# Varying a minibinder against SarZ

The target is the HTH-type transcriptional regulator SarZ from Lactococcus.

Target sequence: MKKKEGKSVLLKLSEQTQGEPLVLMYLFKNTGETIVPSNIAEFIGTSSARVASILNNLEDKGMISREISRDDRRKILVSLTDKGRRATSAHRTRSINRVSQVFKQMGEEKTNAFIDNWNLFLEIGKNLVDDSEKEDYDD

Starting binder: HSVASGESVEELYDELLDILFKGVLKLLEARKKTDDPELKKEISAAIEAIRGILLNPTFGRLFGLPPN

All structures and binding changes here are computed predictions, unconfirmed by measurement.

## Trial 1: Gly64Ala

Gly64Ala, in a binder loop, makes predicted binding no different. Alanine adds a methyl group and restricts the backbone, but neither version has a reliable placement on the target, so there are no contacts to compare. The starting design remains the incumbent, the best design so far.

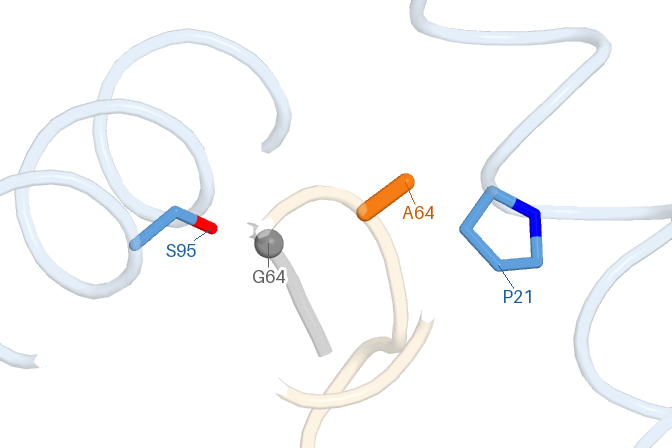
Gly64Ala near target Pro21 and Ser95, with the old side chain in gray, the new one in orange and target residues in blue. Only one of the repeated predictions is pictured each time, with dashes for its possible hydrogen bonds; some don't hold up in repeat predictions, and the text doesn't count them.

## Trial 2: Ala4Tyr

With Ala4Tyr, the binder is expected to bind the target much as before. Adding a large aromatic ring to its N-terminal loop leaves the binding mode unresolved, and the substitution is dropped.

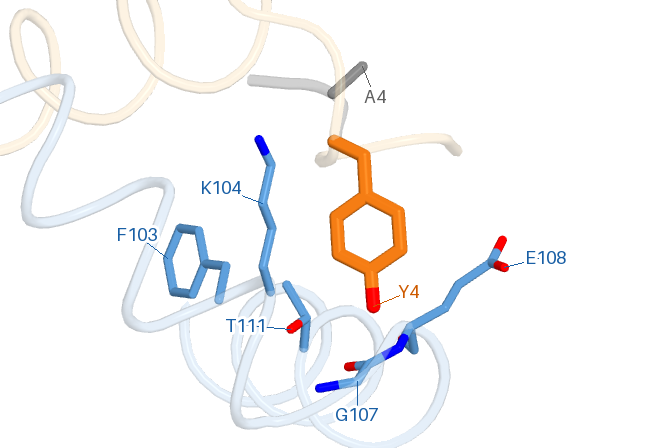
Ala4Tyr near target Phe103, Glu108 and Thr111, with the old binder overlaid on the new pose.

## Trial 3: Phe21Leu

Phe21Leu leaves the binder's predicted hold on the target looser than the incumbent's. This helix 1 position stays hydrophobic but loses its ring and some bulk. Either could matter, though without a trustworthy pose that is a guess. The binder keeps Phe21.

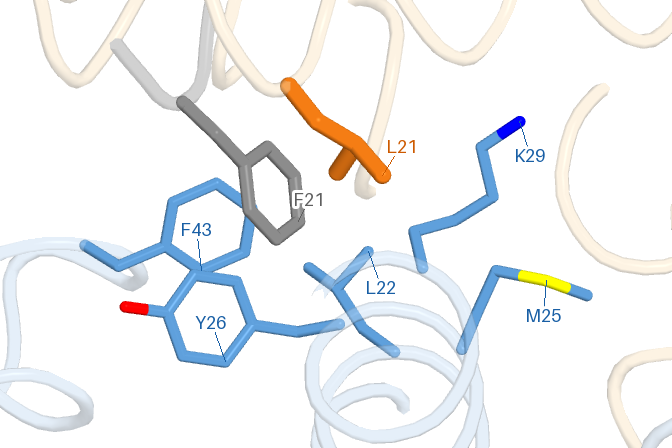
Phe21Leu among target Leu22, Met25, Tyr26, Lys29 and Phe43.

## Trial 4: Arg51Met

Arg51Met, in binder helix 2, makes predicted binding weaker. Methionine is long and flexible but lacks arginine's charge and hydrogen-bond donors. Neither design docks convincingly, so contacts cannot explain the decline. Arg51 stays.

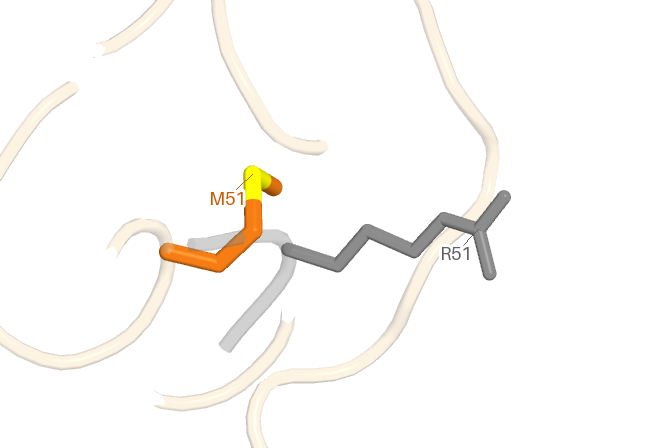
Arg51Met, with the old binder overlaid on the new pose and no target residue close enough to draw.

## Trial 5: Leu16Ile and Arg61Met

With Leu16Ile and Arg61Met, the binder is predicted to bind the target more avidly. It now adopts a well-defined pose. Ile16, in helix 1, rests against target Trp118, while Met61, in helix 3, makes a backbone hydrogen bond to target Arg98.

Isoleucine's branching may fit the tryptophan ring better, and removing a positive charge near target Arg98 may relieve repulsion. Because the substitutions arrive together, neither can take the credit alone. Both pass into the new incumbent.

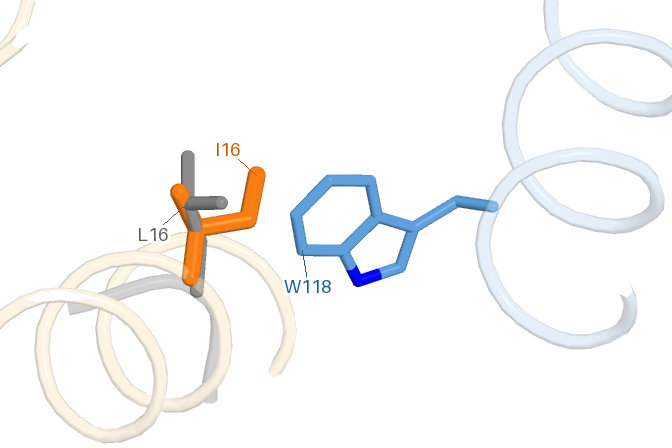
Leu16Ile beside target Trp118.

## Trial 6: Leu62Pro

Leu62Pro leaves the modelled hold on the target about as it was. In binder helix 3, Leu62 lies against target Arg98 and makes a backbone hydrogen bond to target Ser95. Proline only grazes target His91 and Arg98, and the pose shifts.

Binder Pro57 and Gly60 gain backbone hydrogen bonds to target Arg98 and Ser95, respectively, and binder Asp18 gains a salt bridge to target Lys29. Meanwhile, binder Tyr13, Leu17 and Phe21 lose their respective packing against target Arg92, Lys29 and Leu22. Gains and losses appear to cancel, and the incumbent stands.

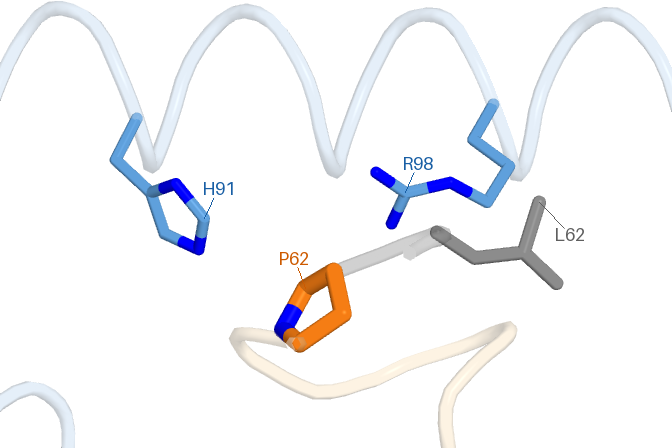
Leu62Pro near target His91 and Arg98, with the old binder overlaid on the new pose.

## Trial 7: Glu10His

Glu10His makes no appreciable difference to predicted binding. Glu10, in binder helix 1, sits against target Arg92 and Ile96 and forms a salt bridge with the arginine. Histidine retains only the Ile96 contact, but a new salt bridge between binder Asp18 and target Lys29 may compensate. Glu10 is retained.

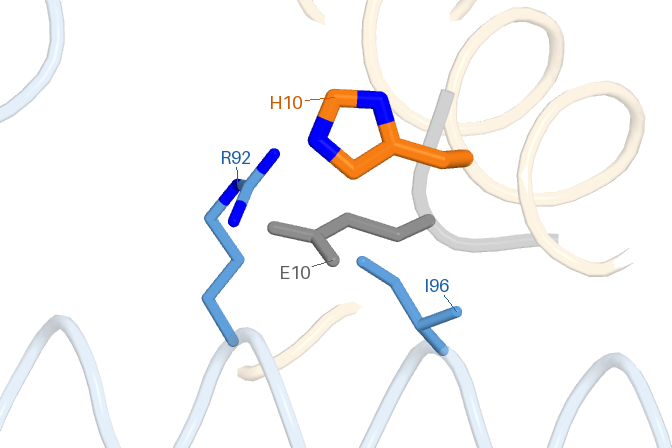
Glu10His beside target Arg92 and Ile96.

## Trial 8: Gly6Asn

With Gly6Asn, the binder is expected to bind about as avidly as the incumbent. Gly6, in helix 1, has no consistent partner, and asparagine merely brushes target Ile96, Asn97 and Ser100. Elsewhere, binder Leu65 picks up target His91 while binder Pro66 lets go of target Pro21. Position 6 seems peripheral, and the glycine stays.

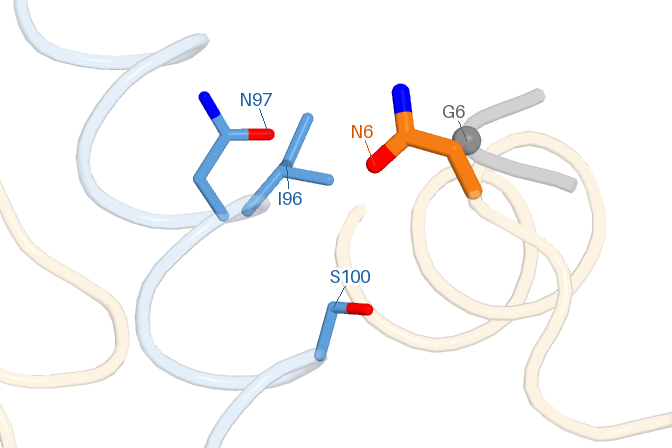
Gly6Asn near target Ile96, Asn97 and Ser100.

## Trial 9: Tyr13Ala and Phe21Glu

Tyr13Ala and Phe21Glu leave the predicted hold far looser than the incumbent's. Both remove rings from binder helix 1. Tyr13 lies across target Arg92, Ser95 and Ile96, while Phe21 nestles among target Leu22, Met25, Tyr26, Lys29 and Phe43.

The variant has no dependable pose. Alanine probably leaves a gap, and glutamate would bring a charge into a largely hydrophobic patch, but these effects cannot be separated. Neither substitution is kept.

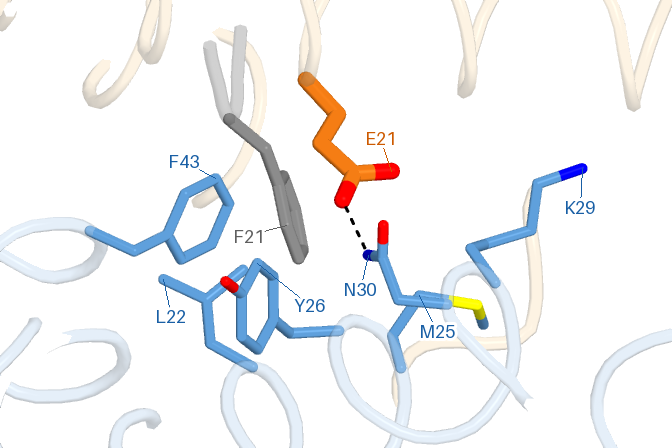
Phe21Glu among target Leu22, Met25, Tyr26, Lys29 and Phe43.

## Trial 10: Tyr13Thr and Asp18Tyr

Tyr13Thr and Asp18Tyr, both in binder helix 1, make predicted binding much weaker. The binder can no longer be placed reliably. Threonine is probably too short to replace the ring over target Arg92, Ser95 and Ile96. Binder Asp18 only skims target Lys29, but a bulky neutral replacement could crowd that spot and forfeit some charge attraction. The pair is discarded.

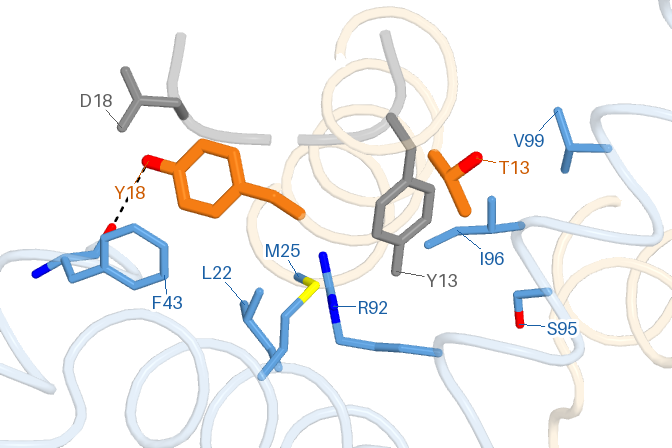
Tyr13Thr and Asp18Tyr with target Leu22, Met25, Phe43, Arg92, Ser95 and Ile96.

## Trial 11: Ile16Ala and Phe21Thr

With Ile16Ala and Phe21Thr, the binder is predicted to bind less avidly. In the incumbent, Ile16 meets target Trp118, and Phe21 covers the patch around target Tyr26 and Phe43. With both helix 1 side chains shortened, the pose becomes uncertain, plausibly because too little hydrophobic surface remains. The incumbent is unchanged.

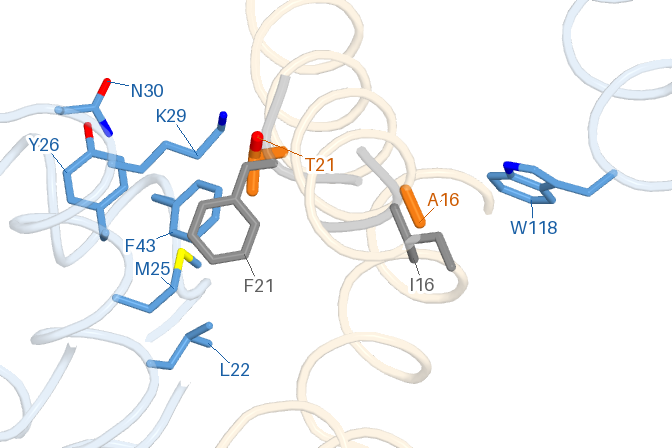
Ile16Ala and Phe21Thr with target Leu22, Met25, Tyr26, Phe43 and Trp118.

## Trial 12: Glu15Ser

Glu15Ser leaves the computed hold on the target tighter than the incumbent's. Glu15, in binder helix 1, makes only glancing contact with target Asn119, whereas serine hydrogen-bonds to target Trp118. Binder Leu12 also gains packing against target Phe114, although binder Val9 loses target Ile96.

A small, neutral hydroxyl group may suit this aromatic neighbourhood better than a long, charged side chain. Ser15 joins the incumbent.

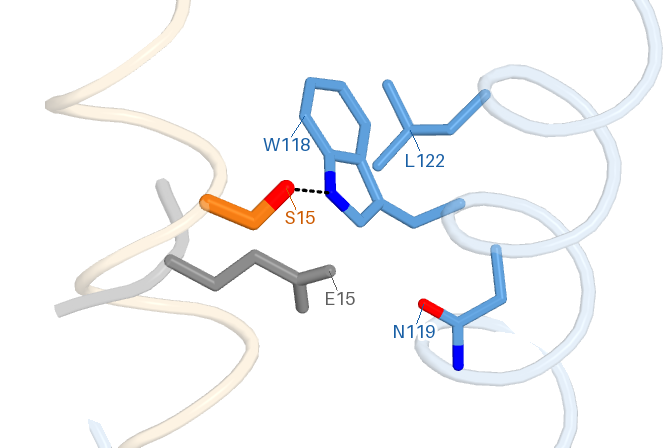
Glu15Ser near target Trp118, Asn119 and Leu122.

## Trial 13: Asp14Leu

Asp14Leu makes modelled binding weaker. Asp14, in binder helix 1, forms a salt bridge with target Arg92. Leucine can lean on the arginine but cannot pair with its charge, and binder Glu10 loses both its packing and its salt bridge there too. This arginine seems to prefer acidic partners, and Asp14 stays.

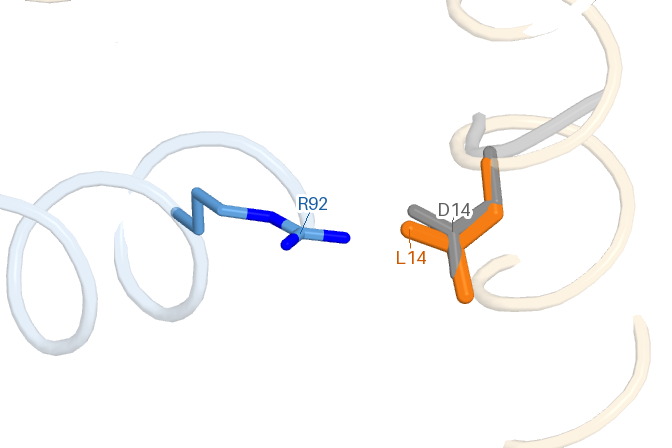
Asp14Leu beside target Arg92.

## Trial 14: Val9Leu and Tyr13Ala

With Val9Leu and Tyr13Ala, the binder is expected to bind far less avidly. In the incumbent's helix 1, Val9 fits against target Val99 and Phe103, and Tyr13 covers target Arg92, Ser95 and Ile96. The variant settles into no clear pose and is set aside.

Every variant lacking Tyr13 has fared much worse, which points to the missing ring. Each carries a second substitution, however, and here the larger leucine could contribute.

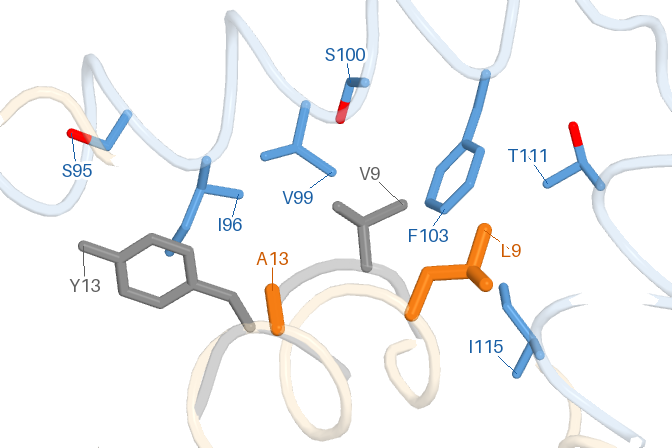
Val9Leu and Tyr13Ala, overlaid on the earlier design's pose, near target Ser95, Ile96, Val99 and Phe103.

## Trial 15: Pro66Leu

Pro66Leu leaves the predicted hold far tighter than the incumbent's. Pro66, in the binder's C-terminal loop, rests on target Pro21, while leucine makes only light contact with target Gln18 and Pro21.

That local change does not explain the gain. Elsewhere, though, binder Asp14 adds a salt bridge to target Lys29, and binder Leu62 and Pro67 settle against target Val102 and Gln18, respectively. Removing proline's backbone constraint may let the binder seat itself better. Leu66 is carried forward.

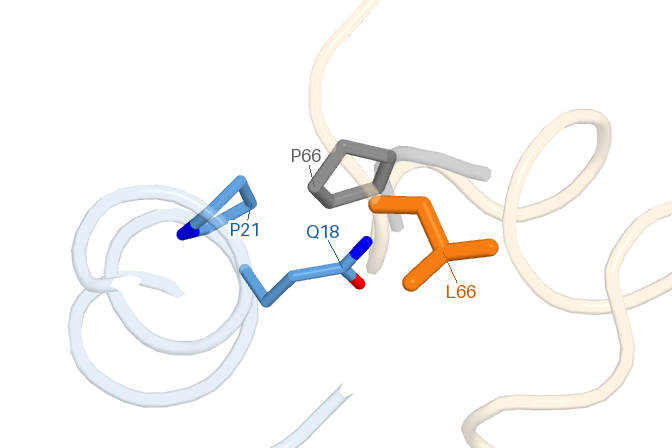
Pro66Leu near target Gln18 and Pro21.

## Trial 16: Asn68His

Asn68His makes predicted binding essentially no different. The binder's terminal asparagine just reaches target His91 and Arg98, and histidine finds no lasting partner. Binder Val9 also loses its packing against target Ser100. The chain's tip probably contributes little, and Asn68 stays.

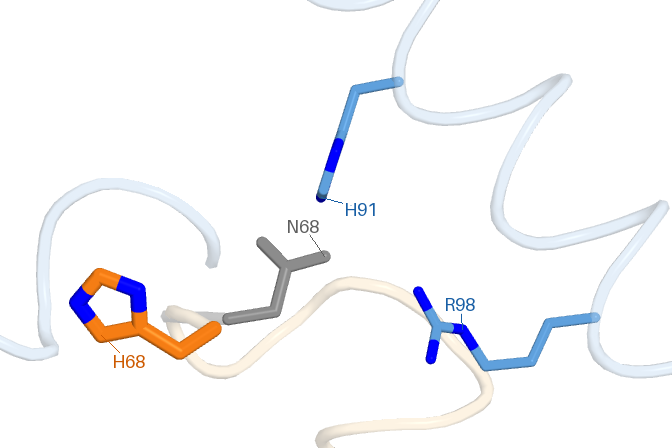
Asn68His near target His91 and Arg98.

## The best design

The top-ranked variant comes from trial 15 and carries Glu15Ser, Leu16Ile, Arg61Met and Pro66Leu. It is predicted to bind far better than the start, with a confidently modelled interface.

Final binder: HSVASGESVEELYDSILDILFKGVLKLLEARKKTDDPELKKEISAAIEAIRGILLNPTFGMLFGLLPN

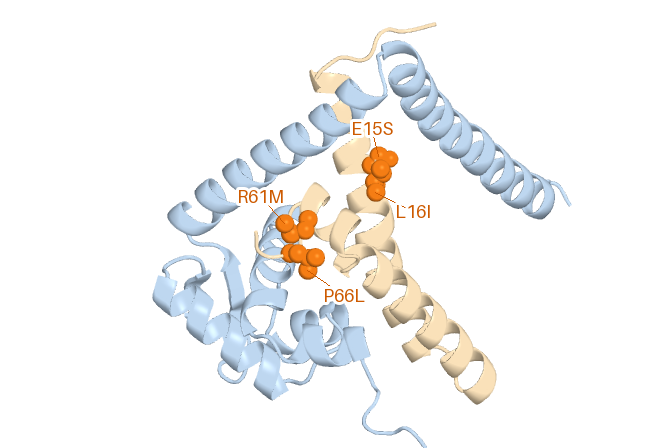
The final complex, with the target in pale blue, the binder in pale orange and side chains that differ from the start as orange spheres.

## What SarZ wants from a binder

The predictions favor an interface carried mainly by binder helix 1, with aromatic rings at positions 13 and 21. Tyr13 covers target Arg92, Ser95 and Ile96, and Phe21 fills the patch around target Leu22, Met25, Tyr26 and Phe43. Beside target Trp118, they favor hydrophobic side chains at binder positions 12, 16 and 19, and a small hydrogen-bonding one at 15.

Complementary polar groups border this packing. Binder Glu10, Asp14 and Asp18 supply acidic partners for target Arg92 and Lys29. Binder Lys32 pairs with target Glu42, and binder Arg51 hydrogen-bonds to the target backbone from Glu42 to Ile44.

Toward the binder's C-terminus, the preferred design has Met61, tested only alongside Ile16, and hydrophobic Leu62 and Phe63 against target Val102 and Val99. Leucine is strongly favored over proline at binder position 66, apparently through contacts made elsewhere.

The predictions argue against shrinking binder Phe21, replacing Asp14 or Arg51 with hydrophobic residues and, on the evidence of paired substitutions, removing Tyr13. The changes tried at binder positions 4, 6, 10, 62, 64 and 68 offer no predicted advantage.